# Side-chain swaps in a minibinder against a microsporidian PPPDE domain protein

The binder covers a largely hydrophobic surface of a PPPDE domain-containing protein from Microsporidia, formed mostly by helices and loops and dotted with polar side chains. It is a 65-residue minibinder whose first helix makes most of the contacts and whose second touches the edges of the site. All structures and outcomes here are computed predictions of that interface, not measurements.

Target sequence: MHNEVVLRVYDLSNGQAKAISKKLLGVQLDGIWHTSIEVFGSEYFFSTQIMKCVPGMTKYGLPVHVHNLGASNKTIVELEEELSKLKKKFNFKTYNVLLNNCNHFSDDVVFFLLEKNLPKYIMEIHESVLRTPLAASFIGMGNQFNPGAE

Starting binder: MDVFDKFYAVVIMIIVIDVFFKKMQKDKKISEEEKEKKRKEYEKIMKELMEELERLEREIREIQA

A model of the two together, with the target as the first chain:
């Protein structure tokens, strides 16, 4: 069915986050996640702009996890209307590695399609990190973590 | 993977490693000898990550110029 919503999860660290965290820290950080949403025959994701590609043909290689999140009752026309609106929130000027990234986009799209959020593990480490003094310092630097802002 | 994806990964790794390293340094069950060994590994890894962050920041600024 083209209306099945499939979450693809890519590890931007290519296994390095897991290796380093286990060896150095005695904890297991499983990966640094980038996500995409496959529905209606296309794969959608946000890096610094909303992208649409043939499923499985992203620049991220093979996904480490694939989740079927269920069938949407939305049409492709309704999705494309929503994506047009989402361009105001998700674009080069609004991209922020901590505050407005690929996973925020994927979460918004899944919520539109299914009234669900992403699996909790996708954003769990990011949420715990945001409350630290080091994250606050990076956010306070502004333009280094919002490359479209000048 | 483009420069912005790499930047994201490096920033998150720096923050996570710093947070958990500081937690580990406060753990009373870990010997001072082991803490010192881990500190040397931490410093090496963080130096490499900070150097990569600087390279990525320069590349991003060139794209924005």
């Amino acid at each position: 069915m083209h209306n099945e919503v499939v979450l693809r999860v890519y590890d931007l660290s290519n296994g390095q986050a897991k290796a380093i965290s286990k060896k150095l820290l005695g904890v297991q950080l499983d990966g640094i996640w980038h996500t995409s949403i496959e529905v209606f025959g296309s794969e959608y994701f946000f890096s610094t702009q909303i992208m649409k590609c043939v499923p499985g043909m992203t620049k991220y290689g093979l996904p480490v996890h694939v989740h079927n999140l269920g069938a949407s009752n939305k049409t492709i026309v309704e999705l494309e209307e929503e994506l047009s609106k989402l361009k105001k929130k998700f674009n080069f000027k609004t991209y922020n590695v901590l505050l407005n990234n690929c996973n925020h986009f994927s979460d918004d799209v899944v919520f539109f399609l299914l009234e669900k959020n992403l699996p909790k593990y996708i954003m769990e480490i990011h949420e715990s990190v945001l409350r630290t003094p080091l994250a606050a310092s990076f956010i306070g630097m502004g333009n280094q973590f919002n490359p479209g802002a000048e | 993977m483009d420069v912005f994806d790499k930047f994201y990964a490096v920033v998150i790794m720096i923050i996570v490693i710093d947070v958990f390293f500081k937690k580990m340094q406060k753990d009373k069950k870990i010997s001072e000898e082991e803490k010192e060994k881990k500190r040397k590994e931490y410093e090496k890894i963080m130096k490499e990550l900070m150097e990569e962050l600087e390279r990525l920041e320069r590349e991003i600024r060139e794209i924005q110029a």

Swaps always refer to binder residues. Each mutant is made from and compared with the baseline, the best design up to that point.

Mutant 1. With Phe4Leu + Tyr8His + Phe20Glu + Arg61Glu, the modelled interface improves. In the first helix, His8 gives up tyrosine's contact with target Ile32 but reaches Asn101 and hydrogen-bonds to His126, suggesting that a compact polar ring suits this spot. Leu4 keeps target Thr48 and Phe92 and adds Tyr95. Glu20 retains the old neighbours, and Glu61 has no stable partner. No swap can be credited alone; all four enter the baseline.

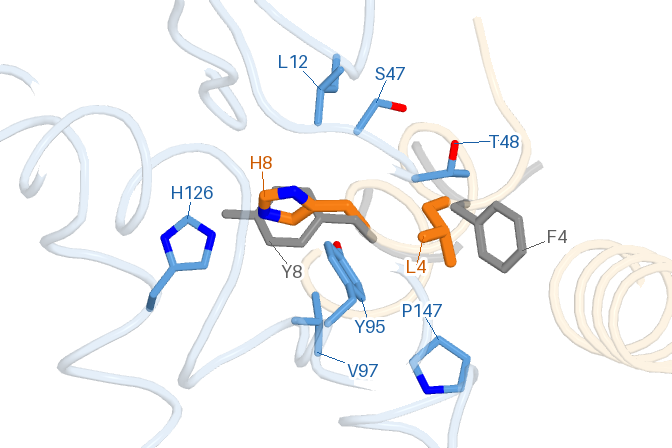
Tyr8His and Phe4Leu near target Thr48, Tyr95, Val97 and His126, with old side chains gray, new ones orange and target residues blue. Here and below, any dashes link polar atoms that lie close in one sampled model; the text goes by what most predictions agree on, which may be fewer bonds.

Mutant 2. Ala9Arg + Val11Leu + Asp18Ile + Lys22Leu is predicted to be strongly deleterious. The binder cannot be placed reliably, so there are no new contacts to interpret. In the baseline, Ala9 rests against target Leu12 and Val11 against target Val97, while positions 18 and 22 lack stable partners. Crowding by the larger residues at 9 and 11 is one possible cause.

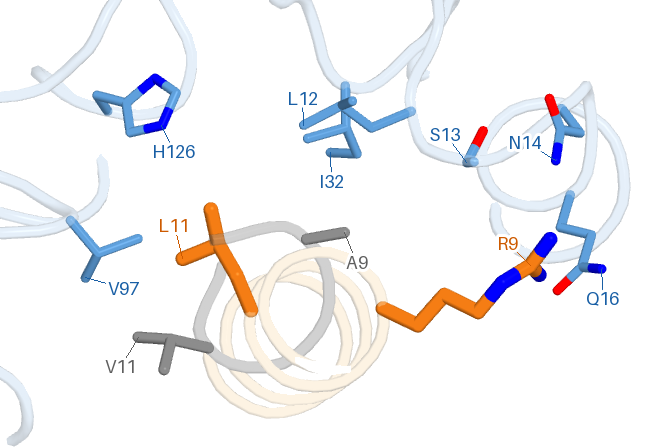
Ala9Arg and Val11Leu near target Leu12, Ser13, Ile32 and Val97.

Mutant 3. Ile12Phe + Glu20Arg + Lys38Glu is predicted to be neutral, and the baseline stands. Phe12 trades target Ile125 for Val97, Leu98 and Val129, so this hydrophobic patch appears to accept a ring. Arg20 and Glu38 hydrogen-bond to the target backbone at Gln28 and Leu25, respectively. Meanwhile, binder His8 loses its hydrogen bond to target His126, and the gains and losses may cancel.

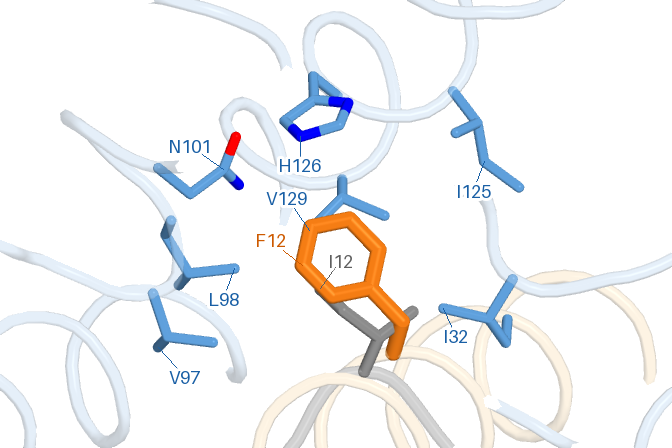
Ile12Phe among target Ile32, Val97, Leu98, Ile125, His126 and Val129.

Mutant 4. Phe7Leu + Tyr42Leu + Glu57Gln is predicted to stabilize the complex. Leu7 keeps the contact with target Val97 using a smaller side chain. On the second helix, Leu42 touches target Leu24 and Leu25, where tyrosine reached only Leu24; an aliphatic residue plausibly fits these leucines better. Position 57 has no lasting contact before or after. The three swaps are carried forward together as the new baseline.

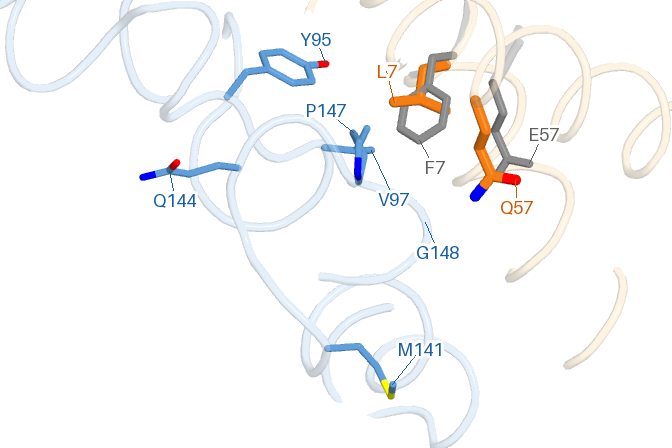
Phe7Leu and Glu57Gln near target Tyr95, Val97, Gln144 and Pro147.

Mutant 5. Asp18Thr + Glu41Gln + Ile60Leu leaves the modelled interface about as good as before and is not retained. Thr18 lies against target Leu134 as aspartate did. Gln41, being uncharged, loses the salt bridge to target Lys23 but stays beside Leu24. Leu60 shifts from target Phe145 and Pro147 to Phe92. The salt bridge seems dispensable in this combination.

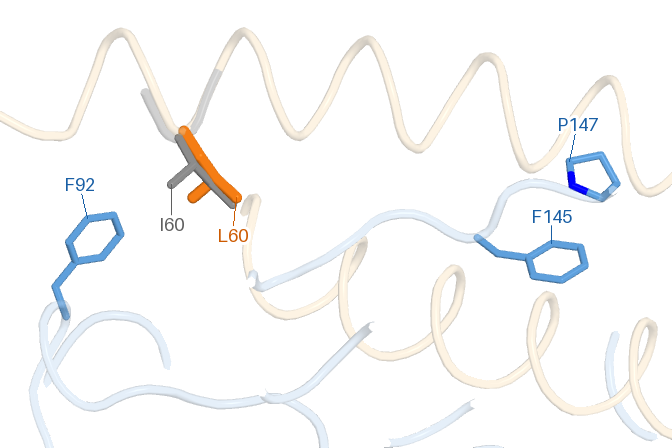
Ile60Leu beside target Phe92, Phe145 and Pro147.

Mutant 6. Leu4Phe + His8Tyr + Glu20Phe + Leu42Tyr brings a large predicted loss. All four swaps restore starting aromatics. Tyr8 regains target Ile32 but loses Asn101 and the His126 hydrogen bond, Tyr42 loses target Leu25, and binder Ile12 parts from target Val97 and His126. Phe4 adds target Phe145, and Phe20 keeps the same neighbours. Extra aromatic bulk apparently does not make up for the lost fit.

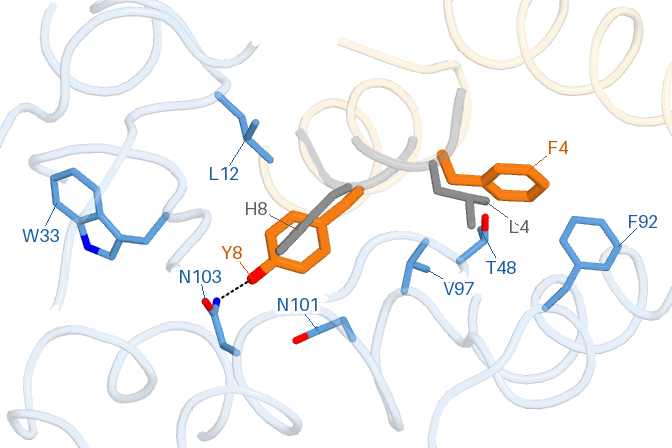
His8Tyr and Leu4Phe near target Leu12, Thr48, Phe92, Val97 and Asn101.

Mutant 7. For Asp2Ser + Asp18Tyr + Glu20Phe the prediction is essentially unchanged, and so is the baseline. Ser2 keeps the hydrogen bond to target Ser47 but cannot form the salt bridge with Lys59. Tyr18 still meets target Leu134, and Phe20 meets Leu25 and Val27. Since phenylalanine is tolerated at 20 here, the other swaps are likelier causes of the loss in mutant 6.

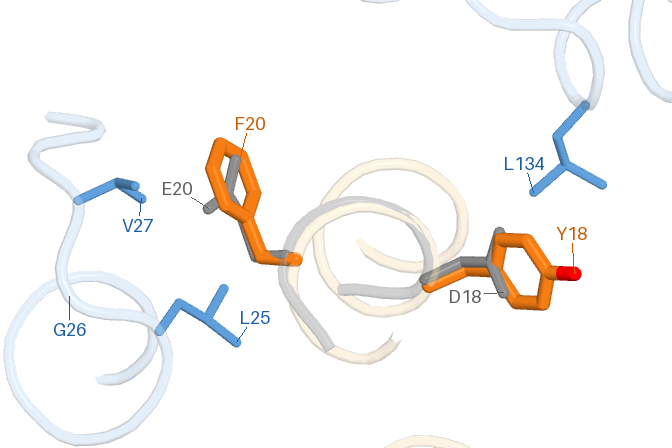
Glu20Phe and Asp18Tyr beside target Leu25, Val27 and Leu134.

Mutant 8. The modelled interface deteriorates sharply with Leu4Phe + His8Lys + Glu20Phe + Lys38Met. Lys8 hydrogen-bonds to the backbone of target Trp33 but abandons Leu12 and His126. Phe4 keeps leucine's partners, Phe20 trades target Leu25 for Leu24, and Met38 also settles on Leu24. A flexible cation may be a poor substitute for the histidine ring, though Phe4, also present in mutant 6, could share the blame.

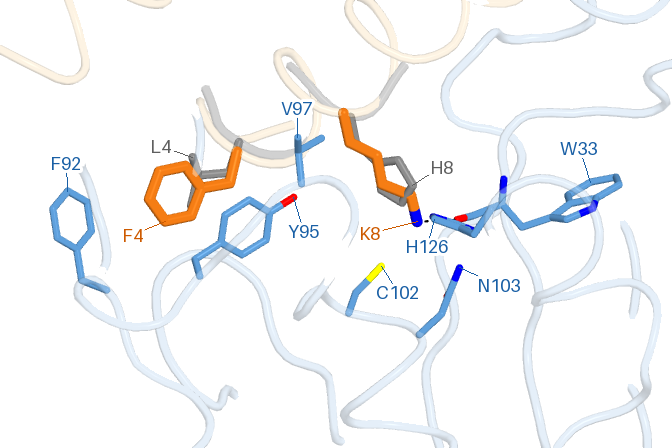
His8Lys and Leu4Phe near target Trp33, Phe92, Tyr95, Val97 and His126.

Mutant 9. Lys38Phe + Ile60Val + Ile63Leu is predicted to destabilize the complex. All three lie on the second helix. Phe38 rests on target Leu24, which lysine only grazed, and Leu63 keeps target Phe92. The shorter Val60 holds target Phe145 but loses Pro147. Reduced reach may matter, but Leu60 also lost Pro147 in a neutral mutant, so the contacts leave the result unexplained.

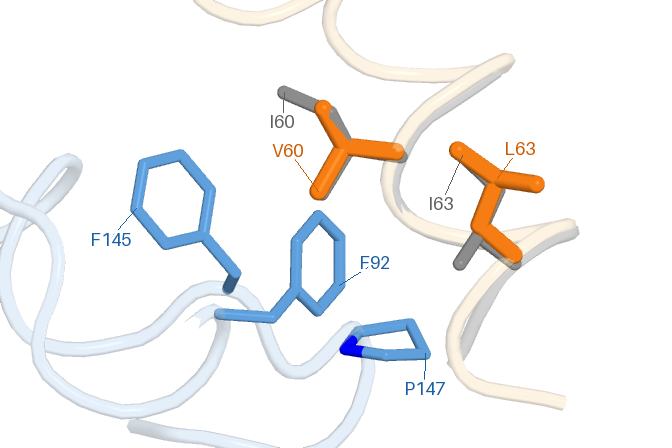
Ile60Val and Ile63Leu against target Phe92, Phe145 and Pro147.

Mutant 10. Ile12Val + Val19Ala + Glu20Arg + Glu41Gln gives a predicted loss. Val12 retains only target Ile32, losing Val97, Ile125 and His126, and Ala19 scarcely reaches target Thr132. Arg20 keeps its neighbours, while Gln41 drops the salt bridge to target Lys23. Those last two swaps have appeared in neutral mutants, which points to underfilled hydrophobic space at 12 or 19.

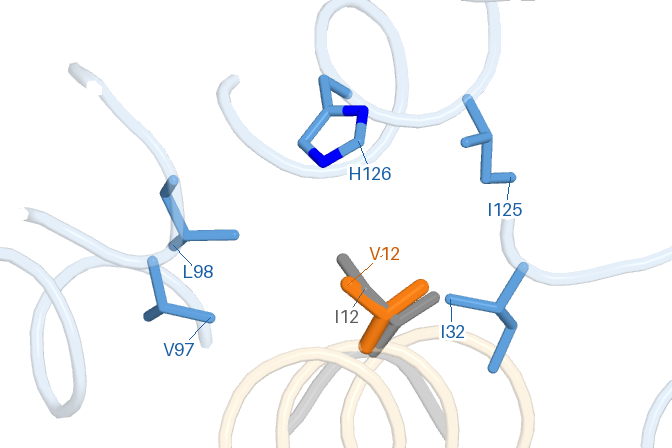
Ile12Val among target Ile32, Val97, Ile125 and His126.

Mutant 11. Asp2Asn + Ile12Leu + Ile15Lys is predicted to be deleterious. Asn2 keeps target Ser47 but loses the Lys59 salt bridge, much as serine did without evident cost. The binder's new Leu12 loses target Ile125. Lys15 keeps isoleucine's neighbours, target Val129, Leu134 and Phe138, but brings a charge among nonpolar side chains, a likely source of the penalty.

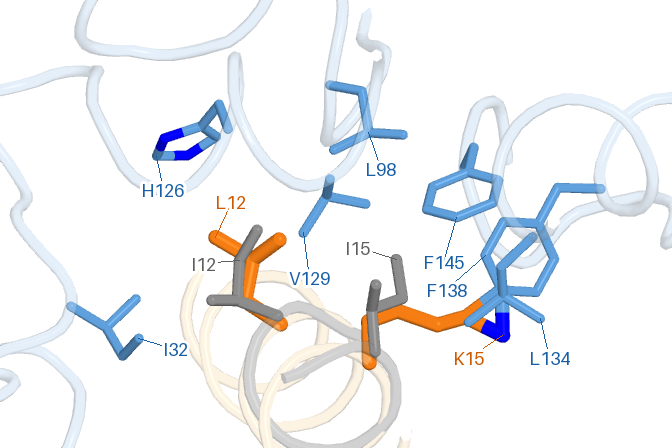
Ile12Leu and Ile15Lys near target Ile32, His126, Val129, Leu134 and Phe138.

Mutant 12. Ala9Glu + Val11Glu + Leu42His is predicted to destabilize the complex severely. Glu9 touches target Leu12 and Ser13, while Glu11 takes valine's place against target Val97 and Phe138. Neither carboxylate finds a salt bridge, so shielding them from water is probably costly. His42 loses target Leu25, and binder Leu4 loses its backbone hydrogen bond to target Tyr95.

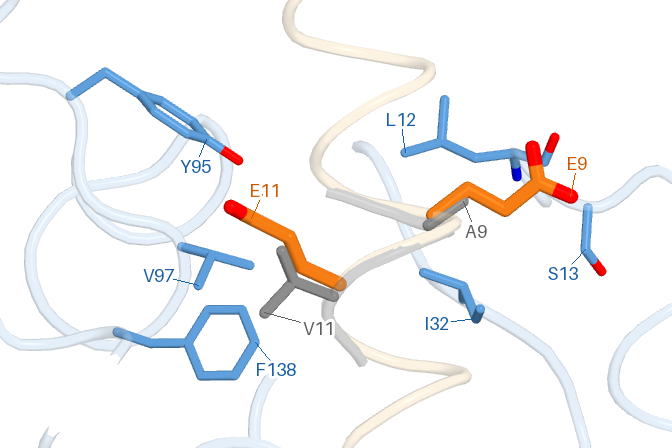
Val11Glu and Ala9Glu near target Leu12, Ser13, Val97 and Phe138.

Mutant 13. A large predicted loss follows Val11Tyr + Lys38Trp + Glu61His. Tyr11 adds target Leu98 and Phe145 to valine's partners, Trp38 leans on target Leu24, and His61 stays free. However, binder Leu53 and Ile60 lose target Phe138 and Phe145, respectively, so the tyrosine may be displacing the second helix. Together with the leucine and glutamate variants, this suggests limited room at 11.

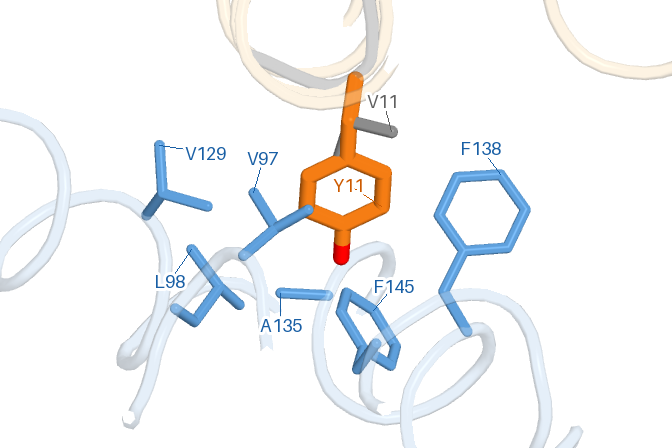
Val11Tyr among target Val97, Leu98, Phe138 and Phe145.

Mutant 14. With Ile15Phe + Asp18Trp + Ile45Phe + Gln64Leu, the modelled interface deteriorates. Phe15 gains target Leu98, Ala135 and Phe145 but leaves Leu134, which Trp18 still touches. Phe45 loses target Ile20, and Leu64 cannot make glutamine's hydrogen bond to the backbone of target Phe145. Binder His8, Met13 and Ile14 also shed contacts, hinting that the added bulk disturbs the first helix's seating.

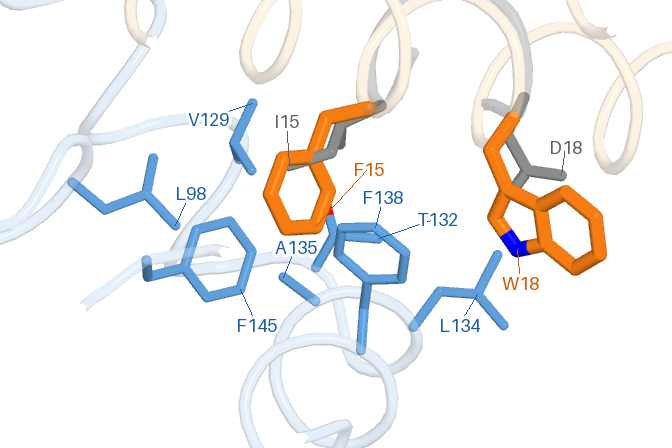
Ile15Phe and Asp18Trp near target Leu98, Val129, Leu134, Ala135 and Phe138.

Mutant 15. Leu4Ala + Asp5Asn + Leu7Phe is predicted to be highly deleterious. Ala4 loses target Thr48 and Phe92, lying instead by Ser47, Tyr95 and Phe145. Asn5 still hydrogen-bonds to target Tyr60 but no longer to Ser47. Phe7 keeps target Val97 and adds Gln144. Less hydrophobic filling and a weakened polar network may both loosen the start of the helix.

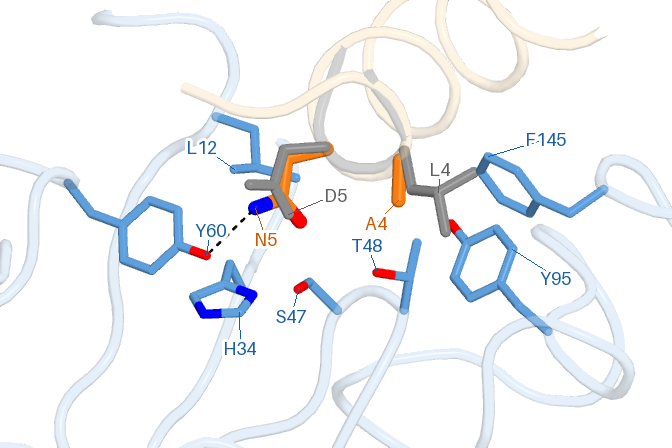
Leu4Ala and Asp5Asn near target Ser47, Thr48, Tyr60 and Tyr95.

Mutant 16. The prediction for Ile14Phe + Ile15Val + Glu20Pro is a loss. Phe14 adds target Leu134 to Phe138, and Val15 keeps isoleucine's partners with less volume. Pro20 loses target Val27 and, lacking a backbone NH, probably distorts the first helix. That would explain why a position tolerant of glutamate, arginine and phenylalanine might fare badly here, although the swap is not isolated.

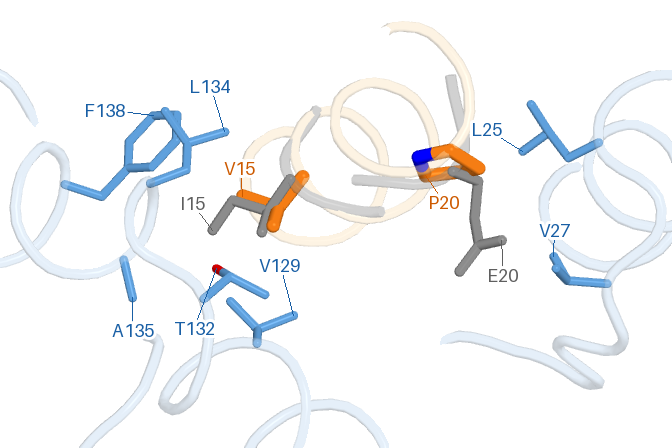
Ile15Val and Glu20Pro near target Leu25, Val27, Val129, Leu134 and Phe138.

Mutant 17. Leu4Met + Leu42Lys + Ile45Leu + Leu53Val is predicted to destabilize the complex. Met4 and Leu45 preserve the contacts of the residues they replace. Lys42 loses target Leu25, as tyrosine and histidine did, and the shorter Val53 no longer reaches target Phe138. Binder Ile60 also parts from target Phe145, so a looser second helix is a plausible explanation.

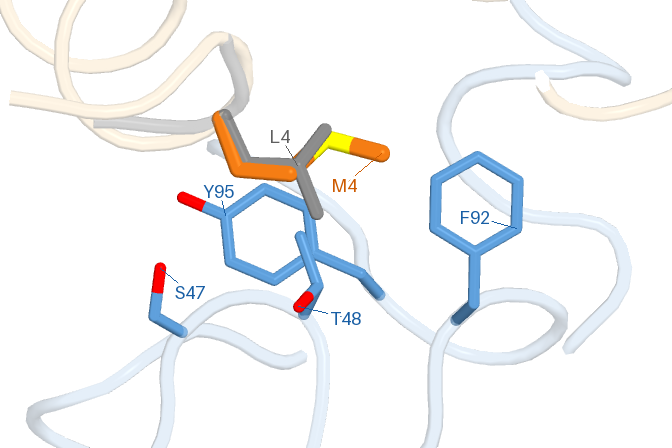
Leu4Met beside target Ser47, Thr48, Phe92 and Tyr95.

The best design overall is mutant 4, which carries Phe4Leu + Phe7Leu + Tyr8His + Phe20Glu + Tyr42Leu + Glu57Gln + Arg61Glu. Its interface is confidently modelled and is predicted to be far better than the starting one.

Final binder: MDVLDKLHAVVIMIIVIDVEFKKMQKDKKISEEEKEKKRKELEKIMKELMEELERLQREIEEIQA

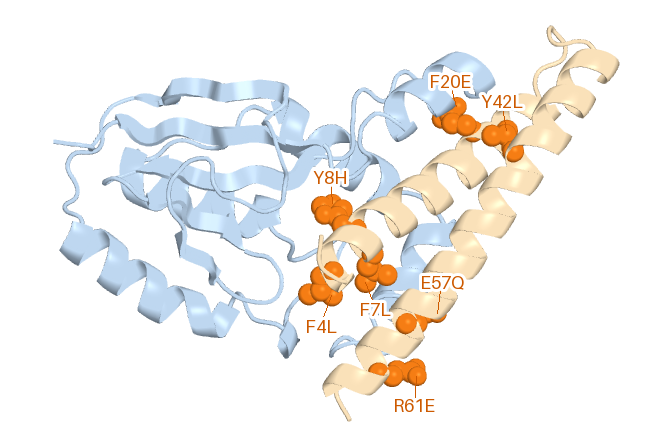
The final complex, with the target pale blue, the binder pale orange and side chains that differ from the start as orange spheres.

Because swaps always come in groups, preferences at single positions remain inferences. At the start of the first helix, the predictions favor leucine at 4 against target Thr48, Phe92 and Tyr95, aspartate at 5 bonding to target Ser47 and Tyr60, leucine at 7 by target Val97, and histidine at 8 bonding to target His126. Further along, they favor closely fitting nonpolar residues: alanine at 9, valine at 11 against target Val97 and Phe138, isoleucine or possibly phenylalanine at 12, and isoleucine at 15 against target Val129, Leu134 and Phe138.

On the second helix, they favor leucine at 42 spanning target Leu24 and Leu25, with Ile45, Leu53, Ile60 and Gln64 holding the edges of the site. Binder positions 2, 18, 20 and 41 appear more permissive, and the salt bridges from 2 and 41 look optional. The predictions argue against charge at 9, 11 or 15, added bulk at 9 or 11, shrinking 4 or 12, and proline within the first helix. This target seems to reward well-matched side-chain size more than extra aromatic surface.